# Shaping a minibinder for a TonB C-terminal domain

The starting design is a 63-residue minibinder that rests three strands on one part of its target and a helix on another, with a long loop between them. The target is a TonB C-terminal domain-containing protein from Phyllobacterium.

Target sequence: MIALILLYPASAGAGERACGSREPIATIYEIGPALYSCWKPPPGTENLEITLRFALRRDGSMIGNPRASYAKLGQDMPLKRAFVASVLEALYQNLPLPITDDFGGAIAGRPITLLFSTDDSSTAMDTSL

Starting binder: QKYHYGYFQKGNEIFYYKRDVETGKIYYLKDNPIPIRTEIVSDDSVVDFSELVKEVKKRILGQ

The two are predicted to dock like this:
Amino acid sequence: MIALILLYPASAGAGERACGSREPIATIYEIGPALYSCWKPPPGTENLEITLRFALRRDGSMIGNPRASYAKLGQDMPLKRAFVASVLEALYQNLPLPITDDFGGAIAGRPITLLFSTDDSSTAMDTSL
Amino acid sequence: QKYHYGYFQKGNEIFYYKRDVETGKIYYLKDNPIPIRTEIVSDDSVVDFSELVKEVKKRILGQ
Repeated sequence: MIALILLYPASAGAGERACGSREPIATIYEIGPALYSCWKPPPGTENLEITLRFALRRDGSMIGNPRASYAKLGQDMPLKRAFVASVLEALYQNLPLPITDDFGGAIAGRPITLLFSTDDSSTAMDTSL
Repeated sequence: QKYHYGYFQKGNEIFYYKRDVETGKIYYLKDNPIPIRTEIVSDDSVVDFSELVKEVKKRILGQ
């Protein structure tokens, strides 16, 4: 089963979201791209990563604060602080997320887990599954 | 070629994807052929995350 397929419900223009766009998103698959569009990882953080866990209200605002559920941050304190800050900035710059009313009702209060990583391995994988 | 890898959890399902950083295209990896980290691992986590959240919220949201 090979499925390197664009599964965006809104097919055309998928994945080309600009940072700061207020165009409503209607699927769970659009949350990551919306946040990544504003993400500016510092130079030298290619091997660092962090997973955020958070939940949204129906209107796209955040419930409480995010939590880190996984992190690989290395030992360079200034650099890892800058990396985590860049991730949080990408998150907060987009809040409240511009979501449709129906989508907001579907995800309100449900945990969202999102990985922030800049994988340099362009051959990590293909559809060979 | 660079990708941002991600996943999100809805109920008992985990949805994996990667985003081409240069083109913005999203590839959904339903069969999970890519090693996506979904468990808590904090062996290198020494940043005071809650304090950094407060700092960023104050700067971005004024809170």

The binder's strands meet target Ile28, Tyr29, Pro33 and Tyr36. In its loop, Arg37 forms a salt bridge with target Glu49, while its helix lies along target Val84, Leu88 and Tyr92.

All structures here are modeled, so every effect on binding is a prediction rather than a measurement. Each mutant carries substitutions in the binder and is compared with the parent, the best design so far, which changes only where stated.

## The strands and their surroundings

Q: What does Q1E/Y5F do at the binder's N-terminal end?

A: Predicted binding is about the same, and the parent stays. Both old residues only graze the target, and neither replacement makes a steady contact in the shifted pose.

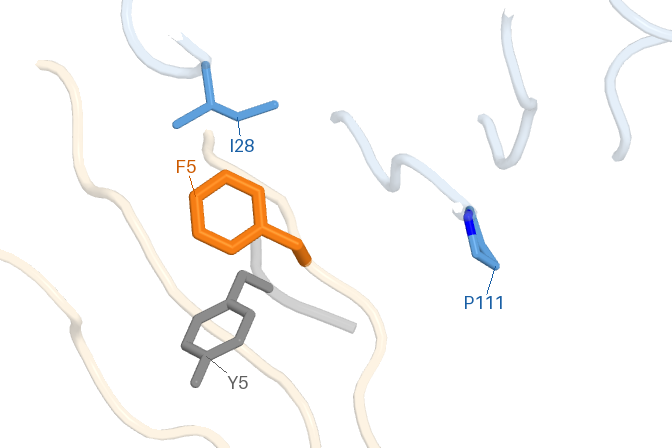
Y5F near target Ile28 and Pro111, with the old binder overlaid on the new pose (old side chain gray, new orange, target residues blue). Throughout, dashed lines are the polar contacts of just the one model drawn; the text goes by what most predictions agree on, which may be fewer bonds.

Q: What does I26V do in the third strand?

A: It is predicted to strengthen binding greatly, and this mutant becomes the parent. Ile26 touches target Pro33, whereas Val26 meets both Pro33 and Tyr36. The shorter nonpolar branch may fit more snugly against these two rings.

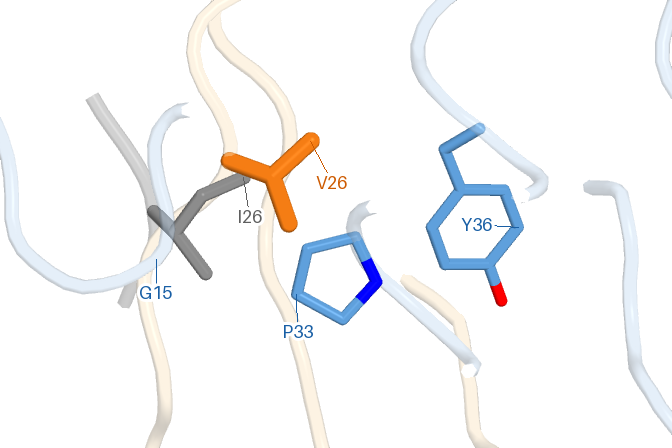
I26V with target Gly15, Pro33 and Tyr36, the old binder overlaid on the new pose.

Q: How does Y5R/Y28T fare in the first and third strands?

A: This mutant is less likely to bind, by the model. Tyr5 had rested on target Ser121 and Ala124, while Tyr28 covered target Tyr29 and Pro33 and hydrogen-bonded to the former's backbone. Neither replacement holds a contact, and either loss could matter.

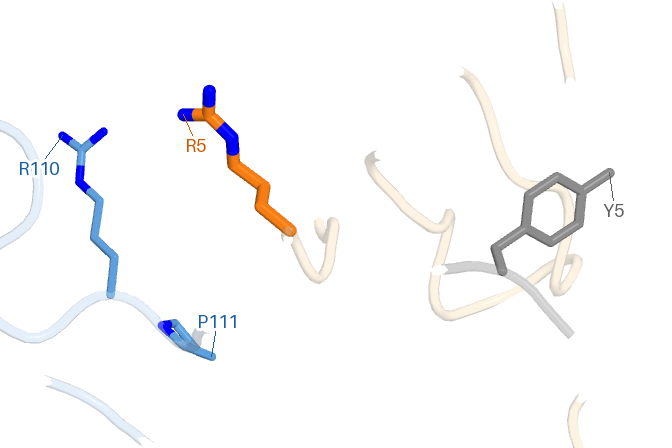
Y5R near target Arg110 and Pro111, the old binder overlaid on the new pose.

Q: What about R19Y/F49Y, in the second strand and helix?

A: The pair is predicted to weaken binding sharply. Position 19 trades target Trp39 for Tyr36. Tyr49 hydrogen-bonds to the backbone of target Pro66 but loses target Leu52 and Ala68, and the pose shifts. A hydroxyl may suit this largely nonpolar pocket poorly, though its effect is not isolated.

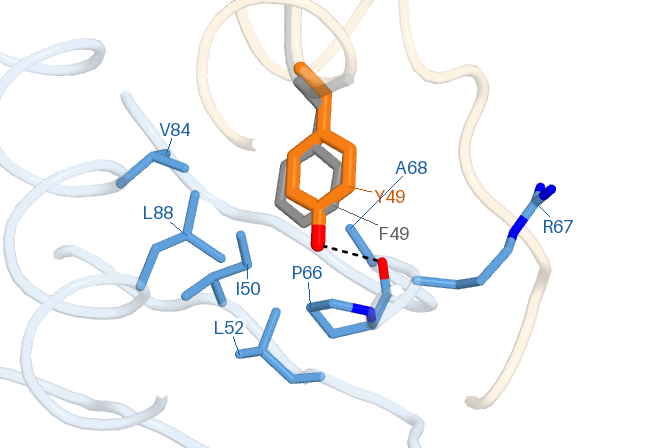
F49Y among target Leu52, Pro66, Ala68, Val84 and Leu88.

Q: What follows from Y27I in the third strand?

A: It is predicted to diminish binding. Tyr27 only brushes target Gly13 and Ala14, and Ile27 has no steady partner. The cost may be indirect, since the pose shifts and binder His4 and Phe8 lose contacts.

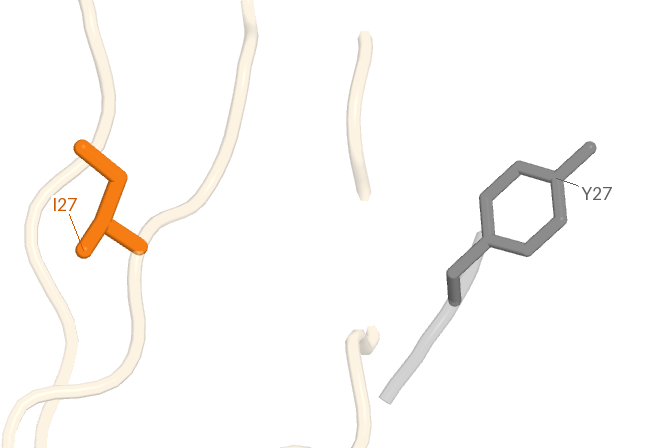
Y27I, the old binder overlaid on the new pose, with no target residue close enough to draw.

Q: How does the aromatic exchange F8Y/Y28W affect the strands?

A: Binding is predicted to weaken. Tyr8 keeps most of the nonpolar patch under Phe8 but loses target Ile112. Trp28 lacks the old hydrogen bond to the backbone of target Tyr29. Either change could be responsible.

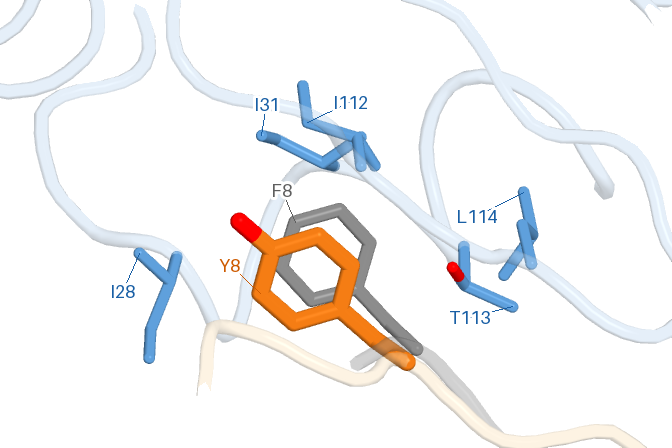
F8Y with target Ile28, Ile31, Ile112 and Leu114.

## The long loop and its flanking surfaces

Q: What does R37E/D44E/E55D do across the loop and helix?

A: By the model, the mutant is far less likely to bind, and it cannot be placed reliably. Arg37 had paired with target Glu49 and Asp119, which would probably repel a glutamate. Shortening Glu55 might also break its salt bridge to target Arg81. Asp44 had no steady partner.

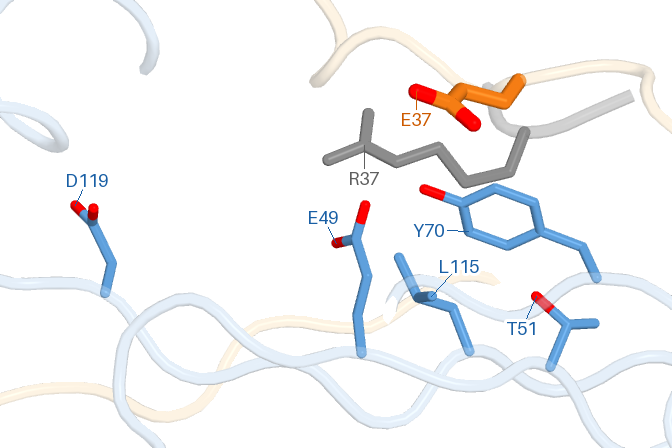
R37E with target Glu49, Tyr70 and Asp119.

Q: What comes of K25I/V41L, in the third strand and loop?

A: It is predicted to diminish binding greatly. Position 25 loses target Glu16, while Leu41 keeps target Tyr70 and adds Ala71. The pose shifts, and binder Tyr7 and Gln9 lose backbone hydrogen bonds to target Leu115 and Thr113, suggesting disrupted strand pairing.

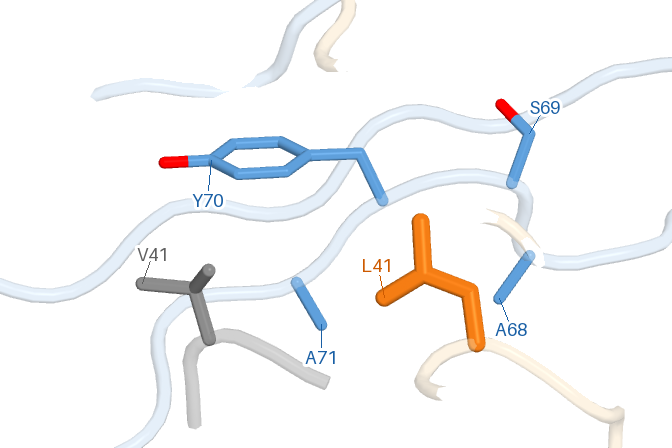
V41L beside target Ala68 through Ala71, the old binder overlaid on the new pose.

Q: How does K25E/V26R/L61P fare, in the third strand and helix end?

A: Binding is predicted to weaken severely, with no dependable pose. Glu25 may repel target Glu16, which Lys25 had touched, and Arg26 brings bulk and charge where valine met target Pro33 and Tyr36. Leu61 has no steady contact in this parent, but proline could distort the helix.

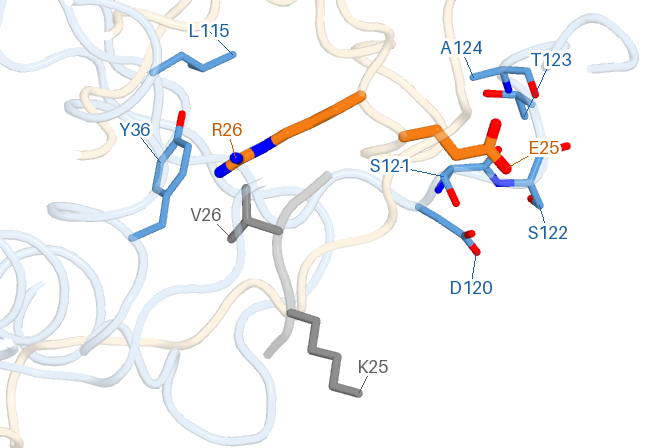
V26R and K25E laid onto the parent's pose, with target Tyr36, Leu115 and Asp120 through Ala124.

Q: What does K10L/S50D do, in the first strand and helix?

A: The pair is predicted to boost binding and is carried forward. Leu10 keeps the lysine's contacts with target Ile28, Ile107 and Arg110 without putting a positive charge beside that arginine. Relieved repulsion is plausible, although Asp50 may contribute even without a steady contact.

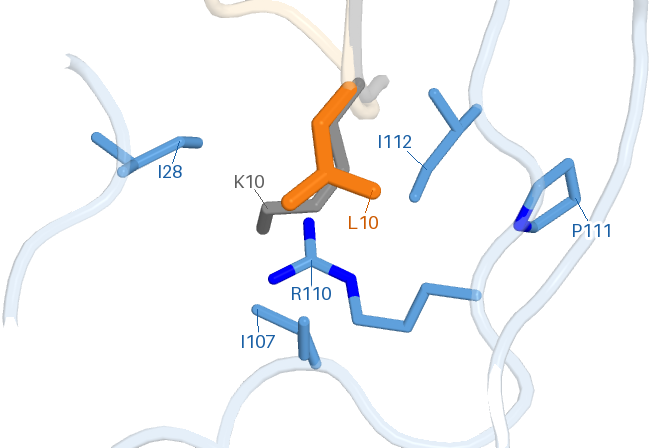
K10L with target Ile28, Ile107 and Arg110.

Q: What is the effect of R37M in the loop?

A: The model makes this mutant less likely to bind. Methionine gives up the salt bridge to target Glu49 and only skims target Tyr70. A long side chain without the charge appears insufficient.

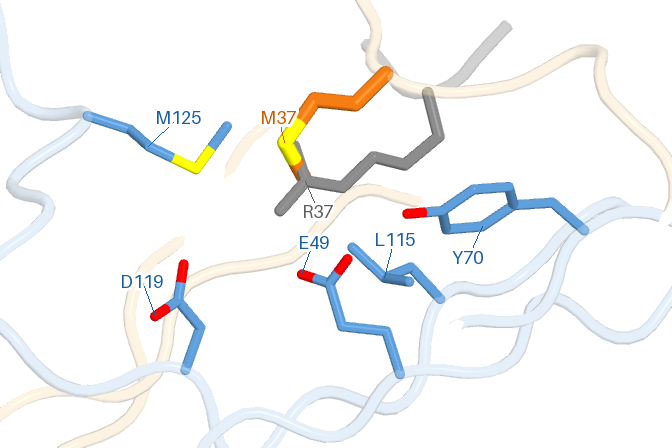
R37M with target Glu49, Tyr70 and Leu115.

## The helix, with strand and loop positions

Q: What happens with R19L/L52F/R59Q?

A: It is predicted to weaken binding greatly. In the second strand, Leu19 still touches target Trp39 but loses the hydrogen bond to its backbone. On the helix, Phe52 loses the leucine's contacts with target Ala85 and Leu88, and Gln59 drops the salt bridge to target Glu89. These costs cannot be separated here.

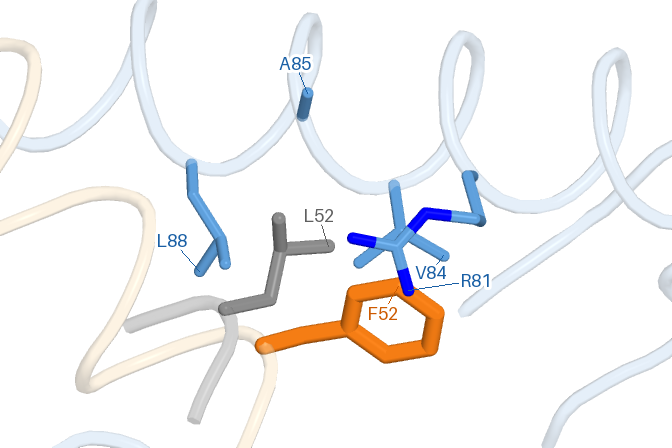
L52F with target Arg81, Val84, Ala85 and Leu88.

Q: How does R37Y/F49L affect the loop and helix?

A: Binding is predicted to diminish. Tyr37 keeps target Tyr70 but forfeits the salt bridge. Leu49 retains only target Arg67 and Leu88, so it probably underfills the pocket that phenylalanine occupied.

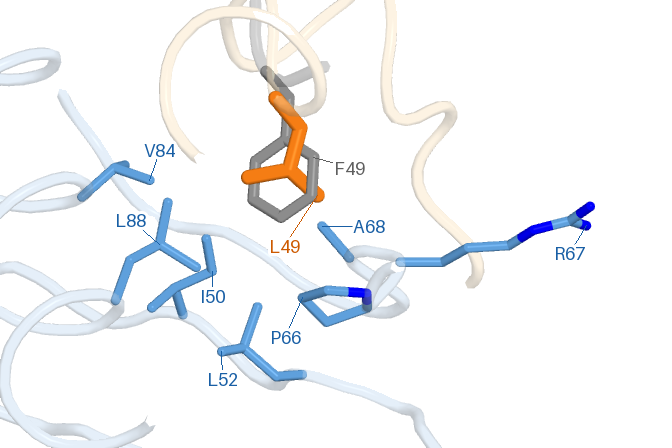
F49L among target Leu52, Pro66, Arg67, Val84 and Leu88.

Q: What about L10A/P33I/L52M, spanning strand, loop and helix?

A: Predicted binding is essentially unchanged, so the parent stays. Ala10 only grazes target Ile28 and Arg110, Ile33 gains target Asp126, and Met52 keeps the leucine's partners except target Leu88. Gains and losses may cancel.

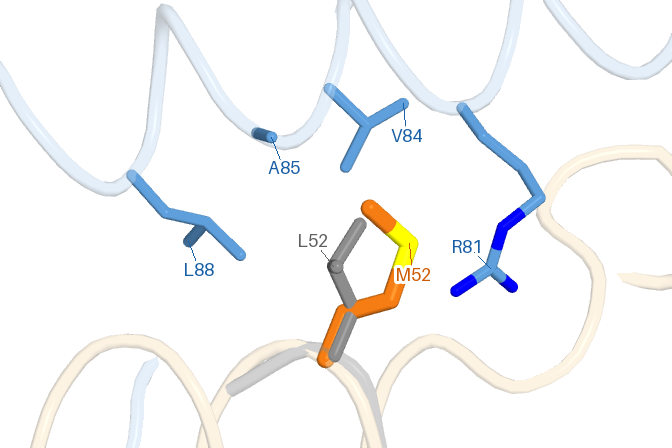
L52M with target Arg81, Val84, Ala85 and Leu88.

Q: What does Y28P/K30S/I40N do in the third strand and loop?

A: This mutant is more likely to bind, by the model, and becomes the parent. Tyr28 has no steady contact by this stage, whereas Pro28 touches target Gly13. Position 30 stays unengaged. Ile40 had only brushed target Ser69, but Asn40 pairs backbones with it, rests on target Tyr70 and hydrogen-bonds to the backbone of target Ala71. Binder Glu39 also gains a salt bridge to target Arg67. A better-anchored loop is a plausible cause, though no substitution is tested alone.

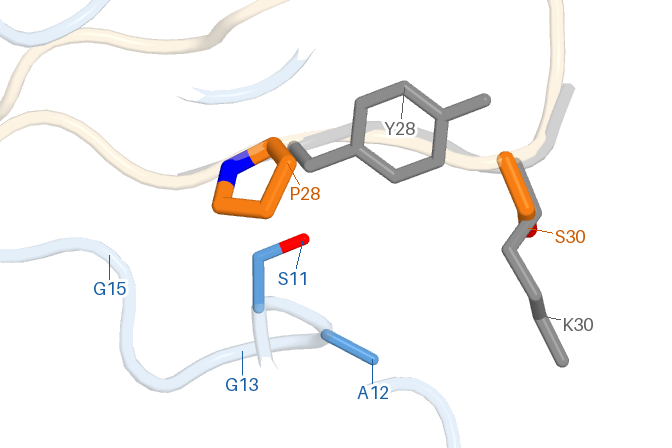
Y28P and K30S with target Ser11, Ala12, Gly13 and Gly15.

Q: What does L52F do by itself in the helix?

A: It is predicted to diminish binding sharply. Leu52 rests on target Val84, but Phe52 finds no steady contact. The pose shifts, and binder Ile60 leaves target Tyr92 and Gln93. The rigid ring probably fits poorly where leucine or flexible methionine can sit.

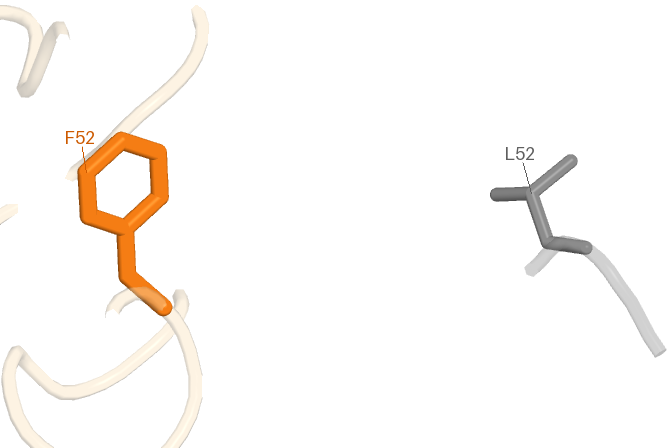
L52F, the old binder overlaid on the new pose, with no target residue close enough to draw.

Q: How does R59K fare farther along the helix?

A: Predicted binding holds level, and the parent is kept. Lysine preserves the salt bridge to target Glu89, suggesting that either positive side chain serves.

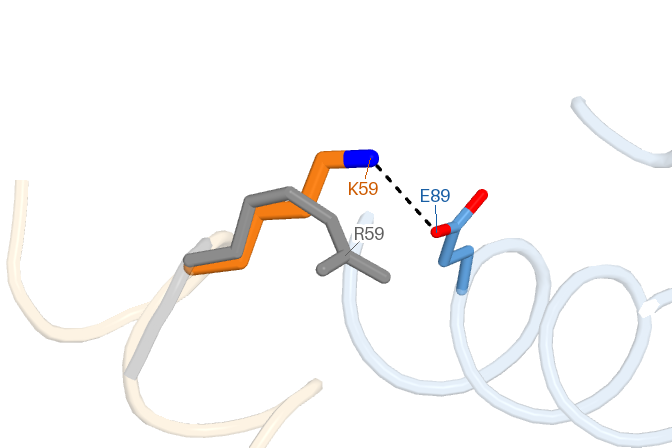
R59K with target Glu89.

## The first two strands and the loop's end

Q: What results from Y17W/V46F?

A: The pair is predicted to weaken binding. In the second strand, Trp17 loses target Pro33 and the hydrogen bond to the backbone of target Tyr29. In the loop, Phe46 reaches beyond target Ala68 to Ile50, Ala71 and Leu73, but binder Asn40 loses contacts, perhaps through crowding.

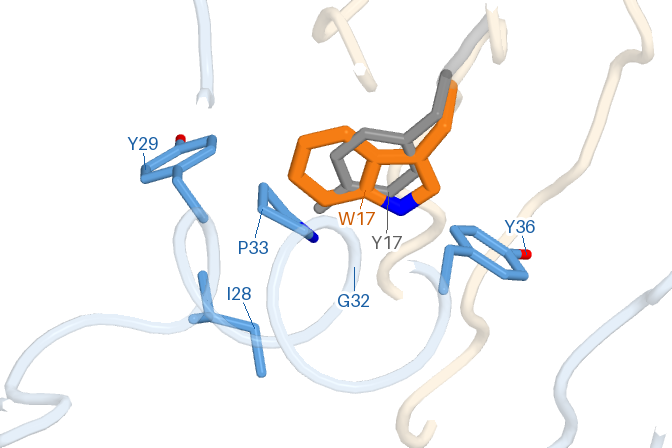
Y17W with target Tyr29, Gly32, Pro33 and Tyr36.

Q: What does H4Q/L10V do in the first strand?

A: The mutant is less likely to bind, by the model. Gln4 keeps target Thr118 but loses Ser117. Val10 adds target Ile112 as binder Phe8 loses it, and binder Glu39 loses its salt bridge. The contacts single out no cause.

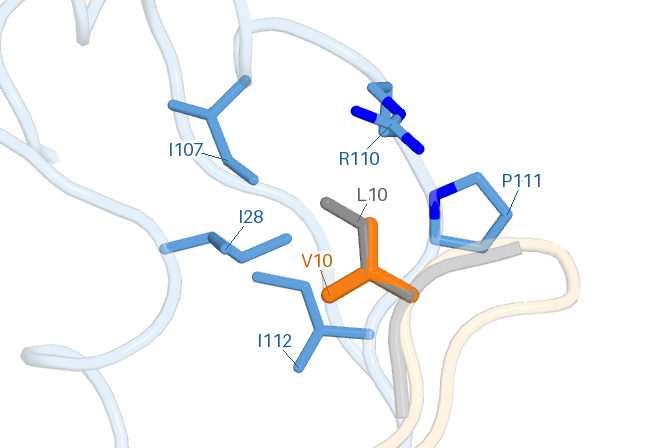
L10V with target Ile28, Arg110 and Ile112.

## The whole interface

The best design carries K10L/I26V/Y28P/K30S/I40N/S50D. By the model, it is far more likely to bind than the start, and its interface is confidently predicted.

Final binder: QKYHYGYFQLGNEIFYYKRDVETGKVYPLSDNPIPIRTENVSDDSVVDFDELVKEVKKRILGQ

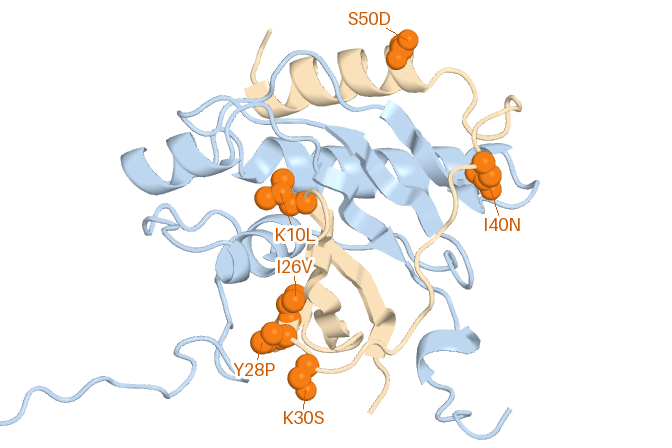
The final complex, with the target pale blue, the binder pale orange and side chains that differ from the start as orange spheres.

On the binder's strands, the predictions favor backbone pairing through Tyr7 and Gln9, the rings of Phe8 and Tyr17, and compact Val26 against target Pro33 and Tyr36. Position 10 probably does best uncharged, as leucine, beside target Arg110.

In the loop, they favor positive Arg37 opposite target Glu49, with Asn40 and Val41 hydrogen-bonded to the backbone of target Ser69. On the helix, they favor Phe49 in its nonpolar pocket, leucine or perhaps methionine at 52, and a positive residue at 59 facing target Glu89.

The predictions argue most directly against phenylalanine at 52, removing the charge at 37, and isoleucine at 27, even though that position has little contact. Combined substitutions also caution against larger side chains at 8, 17, 26, 41, 46 and 49.